The starting design is a nanobody that rests its three CDR loops against the strands and adjoining loops of a bacterial DUF2283 domain-containing protein. All structures here are computed, so every effect on binding is a prediction, not a measurement.

Target: MEIVYSVLQGIKNLLKFPRTQMWLDYDTEADVLYLHFEKEPHTTHSDMRDDGIILDYNEDRLVGITTLEASQR

Starting nanobody: QVQLVESGGGSVQAGGSLRLSCVASGDIFSIKDMGWFRQAPGKEREGVAALIPIVGKTYYADSVKGRFTVSLDNAKNTVYLQMNSLKPEDTALYYCAAGLVYSNLLSNPDNVKYWGQGTQVTVSA

Folding the sequences together gives this model.
Amino acid sequence: MEIVYSVLQGIKNLLKFPRTQMWLDYDTEADVLYLHFEKEPHTTHSDMRDDGIILDYNEDRLVGITTLEASQR
Amino acid sequence: QVQLVESGGGSVQAGGSLRLSCVASGDIFSIKDMGWFRQAPGKEREGVAALIPIVGKTYYADSVKGRFTVSLDNAKNTVYLQMNSLKPEDTALYYCAAGLVYSNLLSNPDNVKYWGQGTQVTVSA
């Protein structure tokens, strides 16, 4: 209902990323959220954490974050 | 810089089966979803099946549900389309597709970044 309020609740945390552009993609049926810092990210390796977070890297640079079961967070 | 190469097409009589394969190479860690599309002569390309490998989620067009199965072999970087109970209306050029974001490619075909060259499937009555 209050989209603006939702943005304001999250904005301080979004500003912690050292990037000026961010893309979010959400598949509602799979419940997978993808935050990426390049429109078309190039990933050379990924780290899968035990908590359902996947970190995509291009060498040492973090380029994407996948959140599984995103709506339950 | 992803290359997708399909194989397994051919001719079969109605009621028969074929298995298509799509081998992905290059920047494969960037691929987040994959799928199969088809185009019959004089028709628009349409989605057939799609998957999101990391969660094992699959999607199918209504016209193929129960007859086609999409799957992935991670060790071979190969996506398969098992096609059973084939009908003449399944005759088409079949394309492998891949995208860089998580989506249902059947509902979001504009998200396809890489296409294969296609493999022909012909089903005779």

Numbering runs sequentially along each chain, not by an antibody scheme. In CDR1, Asp27 hydrogen-bonds to target His42, Phe29 and Ser30 meet target Thr43, and Lys32 pairs with target Asp56. In CDR2, Ile54 and Val55 cover a hydrophobic patch, while Lys57 and Tyr59 engage the target's acidic Glu29 and Asp27. CDR3 sets Val101 and Tyr102 against target Tyr34, and Leu100 and Lys113 against target Glu40.

Each step makes swaps in the template, the best design so far, and is compared with it.

The first step, D27E with N104R, ranks far worse. Binder Asp27 holds target His42 in the template, and Asn104 only grazes target Asp27. The variant cannot be placed reliably, so there are no new contacts to explain the drop.

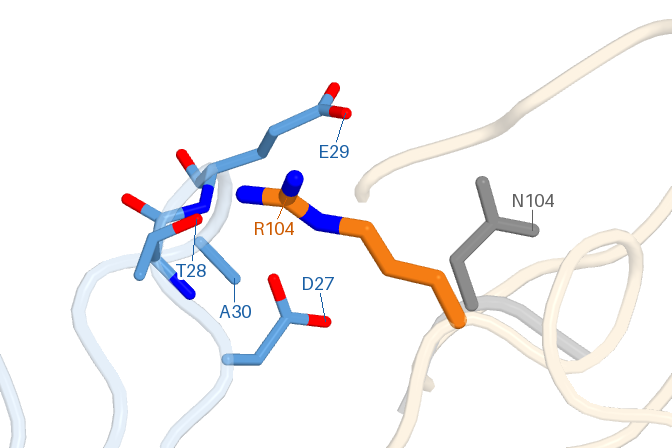
N104R, overlaid on the template's pose near target Asp27 and Glu29, with the old side chain gray, the new one orange and target residues blue. These views use one predicted model apiece and draw its polar contacts as dashes; some don't hold up in repeat predictions, and the text doesn't count them.

D27T with S30G comes out far behind in the prediction, with no dependable pose. Both original residues make hydrogen bonds, to target His42 and the Thr43 backbone. Threonine lacks the carboxylate and glycine the hydroxyl, so CDR1 may lose its footing.

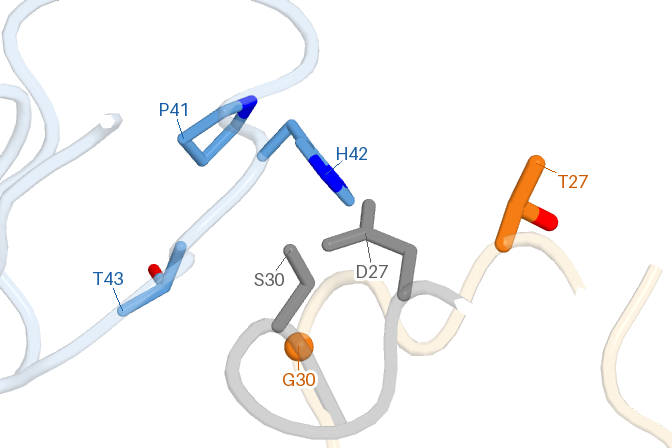
S30G and D27T beside target Pro41, His42 and Thr43.

With F29L and V101I, the modelled interaction gets stronger, and both swaps enter the template. Leu29 still lies against target Thr43, and Ile101 against target Asp25 and Tyr34. Since the partners are unchanged, a better hydrophobic fit at either site is plausible.

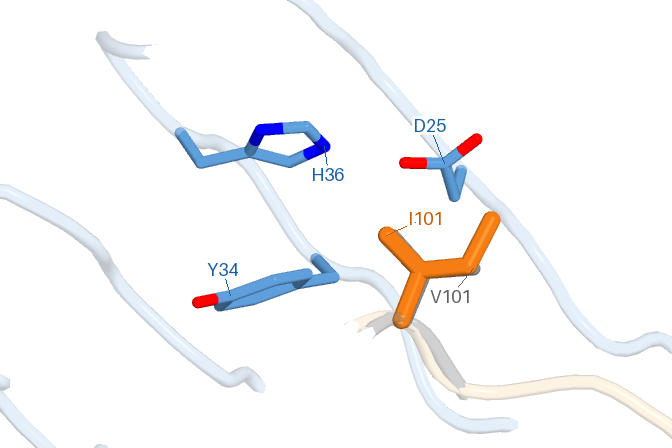
V101I with target Asp25, Tyr34 and His36.

Together, D27E, P53T, N104R and S107N outperform the template in silico, and all are carried forward. Where Asn104 hardly reached the target, Arg104 forms salt bridges with its Asp27 and Glu29, a natural match for a long, positive side chain. Glu27 keeps the bond to target His42, while Thr53 and Asn107 make no lasting contact. Binder Ile54 gains target Val32, Ile101 trades target Asp25 for His36 and Pro41, and Tyr102 loses its hydrogen bond to target Thr66. D27E and N104R fared badly as a pair earlier, so their effect evidently depends on the surrounding sequence.

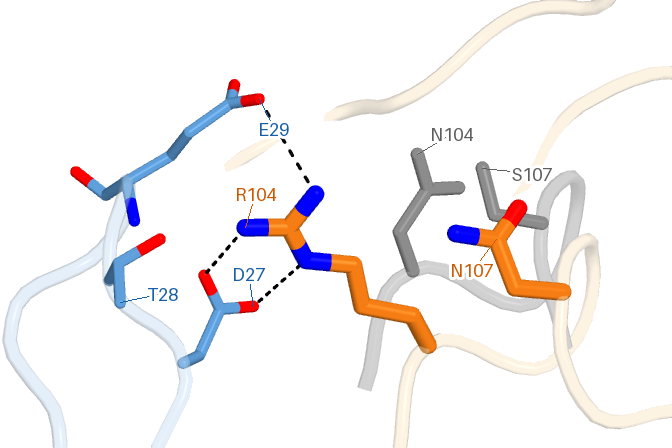
N104R and S107N, with target Asp27, Thr28 and Glu29.

I54Y plus R104H is far inferior by the score and leaves the pose uncertain. Mostly neutral histidine is unlikely to keep arginine's salt bridges, and tyrosine may crowd the patch of target Val32, Ile54 and Leu68.

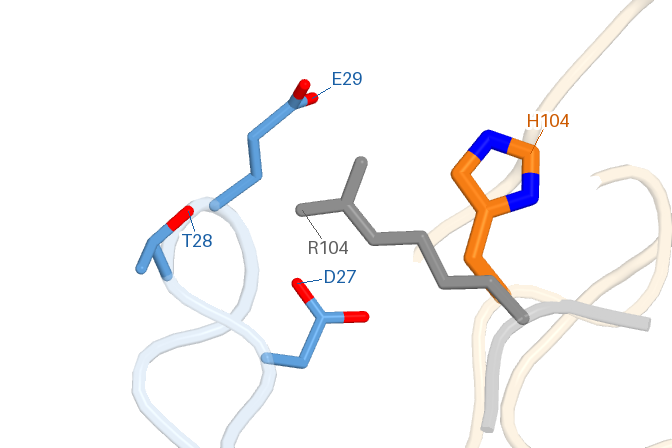
R104H overlaid on the template's pose near target Asp27 and Glu29.

The next step combines S30N, Y59N, L100I and K113T, and ranks much worse. The old residues hydrogen-bond to target Thr43 and Asp27 and hold target Glu40 by packing and charge. With so much altered and no trustworthy pose, the cause cannot be singled out.

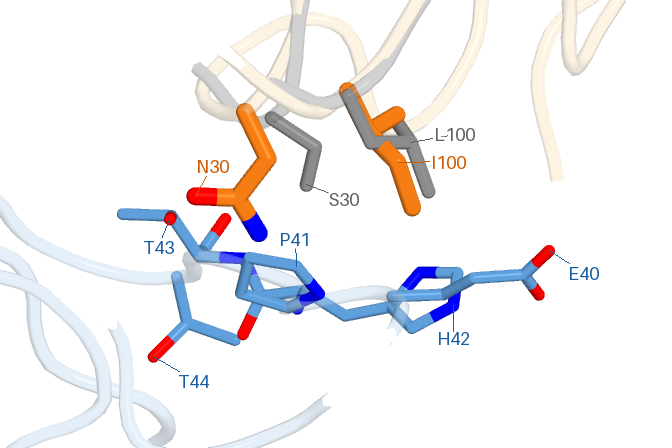
S30N and L100I overlaid on the template's pose, along target Glu40 to Thr44.

I54L with V55E underperforms badly in silico, giving no settled placement. Both original side chains touch target Val32. Burying a charge there is probably costly, though leucine's different branching could also matter.

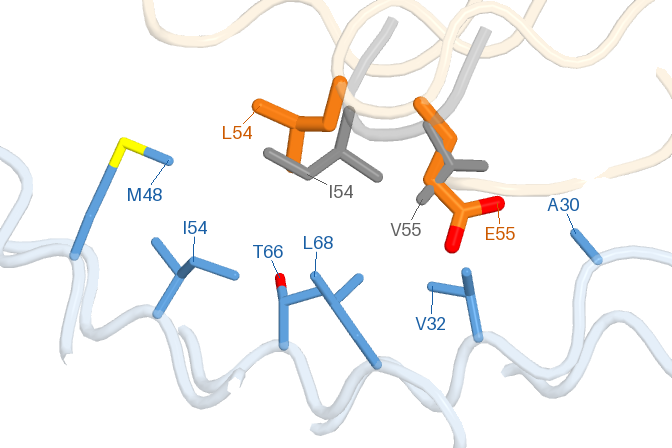
I54L and V55E overlaid on the template's pose near target Val32, Ile54 and Leu68.

E27D and S30N put the design far behind in the prediction, and its pose is unresolved. Binder Asp27 bonded to target His42 in earlier templates, so suspicion falls more on losing Ser30, whose small hydroxyl reaches the target backbone.

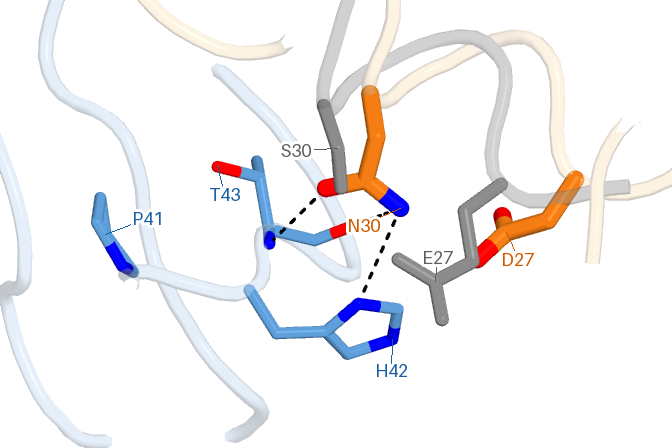
S30N and E27D beside target His42 and Thr43.

After K32Y, I52L, V55I and Y59K, the design ranks far worse. No reliable complex emerges. Tyrosine cannot reproduce Lys32's salt bridge with target Asp56, and Tyr59's bond to target Asp27 is also at stake. These seem likelier causes than the two conservative swaps.

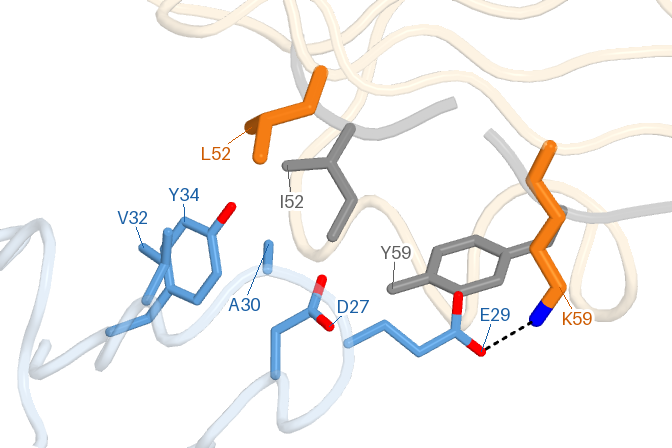
Y59K and I52L with target Asp27, Glu29 and Ala30.

A step with L29P, S30G, I52A and R104Y is greatly inferior by the score and has no convincing pose. It removes the hydroxyl that bonds to target Thr43 and the charge facing target Asp27 and Glu29. Proline beside glycine may also reshape CDR1.

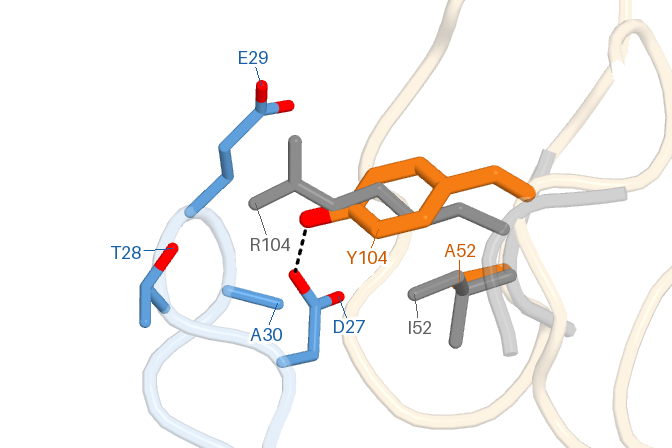
R104Y and I52A near target Asp27 to Ala30.

I52V and I101W make the modelled interaction much weaker. Val52, like the isoleucine before it, only brushes the target. Trp101 keeps target His36 and gains Asp25, but gives up Tyr34 and Pro41. Binder Tyr102 shifts from target Val32 to Asp25 and Asp27, binder Ile54 also leaves Val32, and Lys32 leaves target Tyr34. The bulky indole may be disturbing packing across the site.

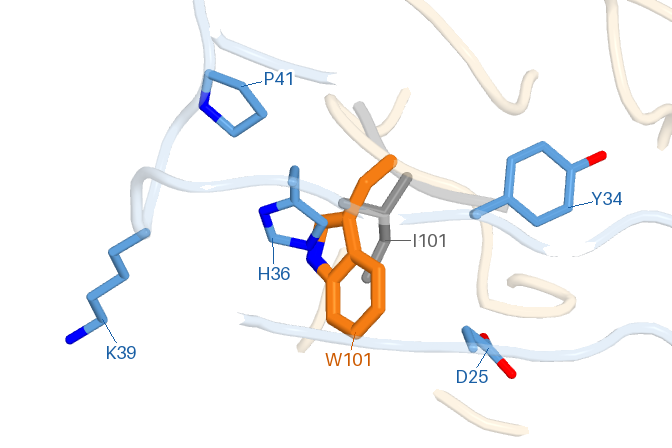
I101W among target Asp25, Tyr34, His36 and Pro41.

L100V with R104Q ranks far worse. Val100 still touches target Glu40, but Gln104 makes no steady contact, and binder Ile54 slips off target Val32. Losing the salt bridges to target Asp27 and Glu29 is the likeliest reason, since glutamine is polar but uncharged.

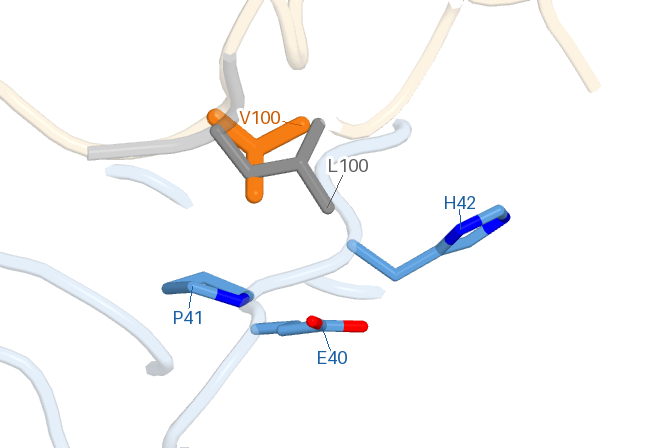
L100V beside target Glu40, Pro41 and His42.

Pairing S30G with Y114L leaves the design far behind in the prediction, without a clear pose. Tyr114 only skims target His42, so the lost Ser30 hydrogen bond is the more obvious suspect, although the tyrosine could support CDR3 itself.

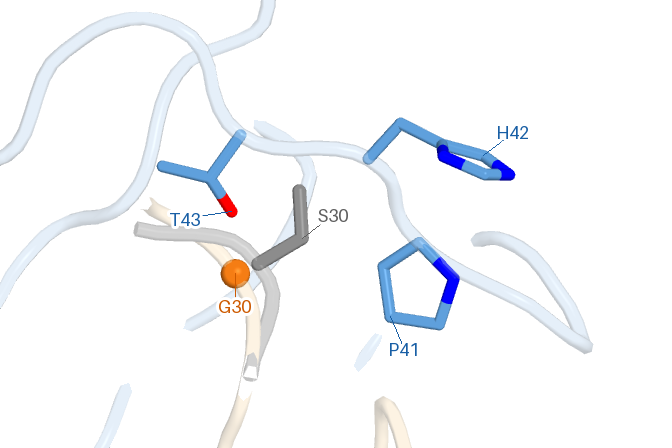
S30G overlaid on the template's pose near target His42 and Thr43.

I52P with Y114E underperforms heavily in silico and cannot be positioned with confidence. Both old residues make only glancing contacts, which do not explain the result. Proline may distort the binder's backbone.

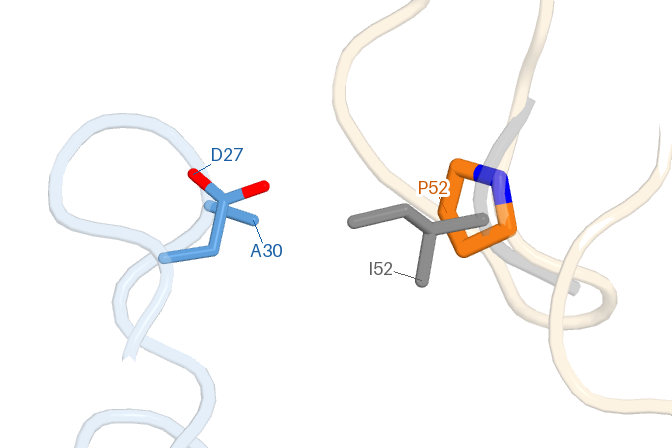
I52P overlaid on the template's pose near target Asp27 and Ala30.

I101P and R104Q prove far inferior by the score, again with an uncertain pose. Glutamine removes the positive charge, while proline probably compromises the packing that Ile101 provides on target Tyr34, His36 and Pro41.

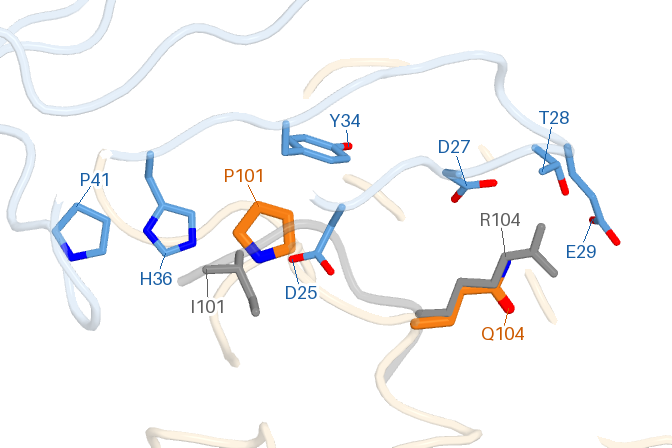
I101P and R104Q with target Asp27, Glu29, Tyr34 and His36.

The combination of E27L, L29T, S30E and K57N ranks much worse. It replaces the CDR1 residues holding target His42, Thr43 and His45, along with a lysine paired with target Glu29. No credible pose remains to separate these effects.

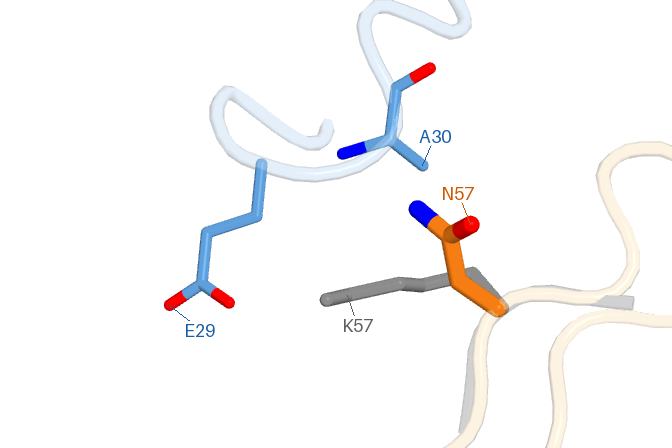
K57N overlaid on the template's pose near target Glu29 and Ala30.

D33T with I52L comes out ahead in the prediction and becomes the template. Leu52 rests against target Asp27, which Ile52 only grazed, while Arg104 stops packing there but keeps its salt bridges. Position 33 makes no steady contact before or after, though dropping a negative charge might help against an acidic surface. Either swap could be responsible.

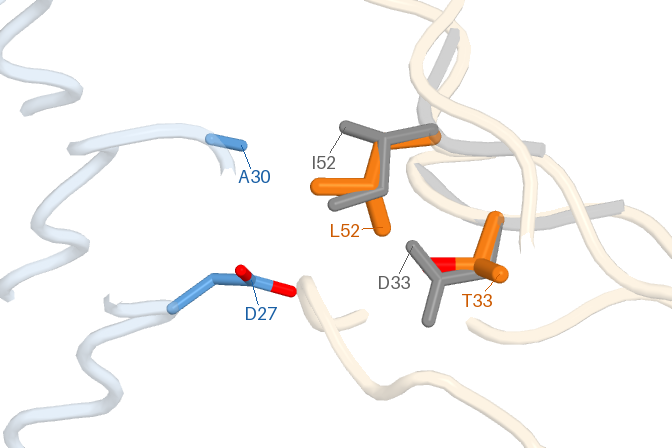
I52L and D33T, with target Asp27 and Ala30.

With S30Q, I54M, Y59R and L100Q, the modelled interaction gets far weaker and the placement is unreliable. The swaps replace hydrogen-bonding partners of target Thr43 and Asp27, and side chains covering the hydrophobic patch and target Glu40 and His42. Any of them could contribute.

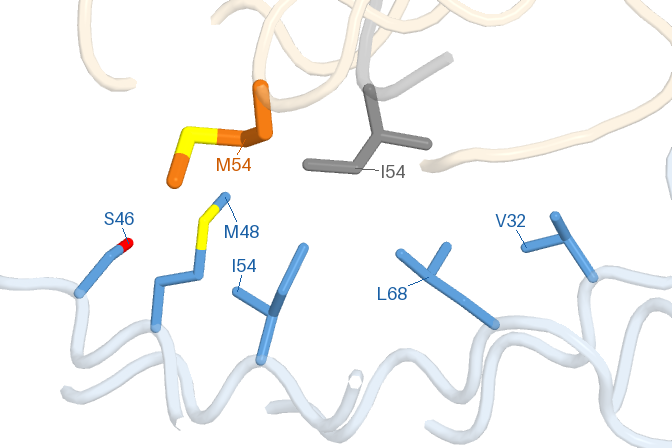
I54M near target Val32, Met48, Ile54 and Leu68.

The best design overall carries D27E, F29L, D33T, I52L, P53T, V101I, N104R and S107N. It ranks far better than the start, and its interface is predicted with confidence.

Final nanobody: QVQLVESGGGSVQAGGSLRLSCVASGEILSIKTMGWFRQAPGKEREGVAALLTIVGKTYYADSVKGRFTVSLDNAKNTVYLQMNSLKPEDTALYYCAAGLIYSRLLNNPDNVKYWGQGTQVTVSA

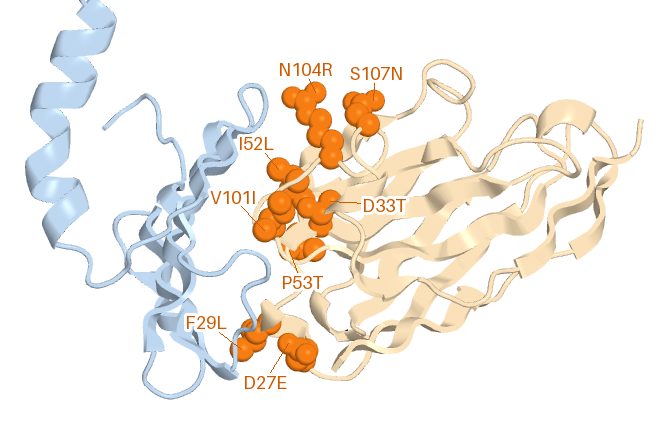
The final complex, with the target pale blue, the binder pale orange and side chains that differ from the start as orange spheres.

The predictions favor a binder that meets this target's acidic residues with positive charge: Arg104 for target Asp27 and Glu29, Lys57 for Glu29, Lys32 for Asp56 and Lys113 for Glu40. They also favor medium-sized aliphatic side chains at binder positions 29, 52, 54, 55, 100 and 101, with Tyr102 lying across the target's strands. Hydrogen bonds complete the interface, from binder Glu27 to target His42, Tyr59 to target Asp27, and Ser30 to the target's Thr43 backbone.

Because swaps always come in groups, the cautions are inferences. Every variant that replaces Ser30, Ile54 or Arg104 of the binder ranks far worse. The predictions also argue against a charge on the hydrophobic patch, tryptophan at position 101, and proline at positions 29, 52 or 101.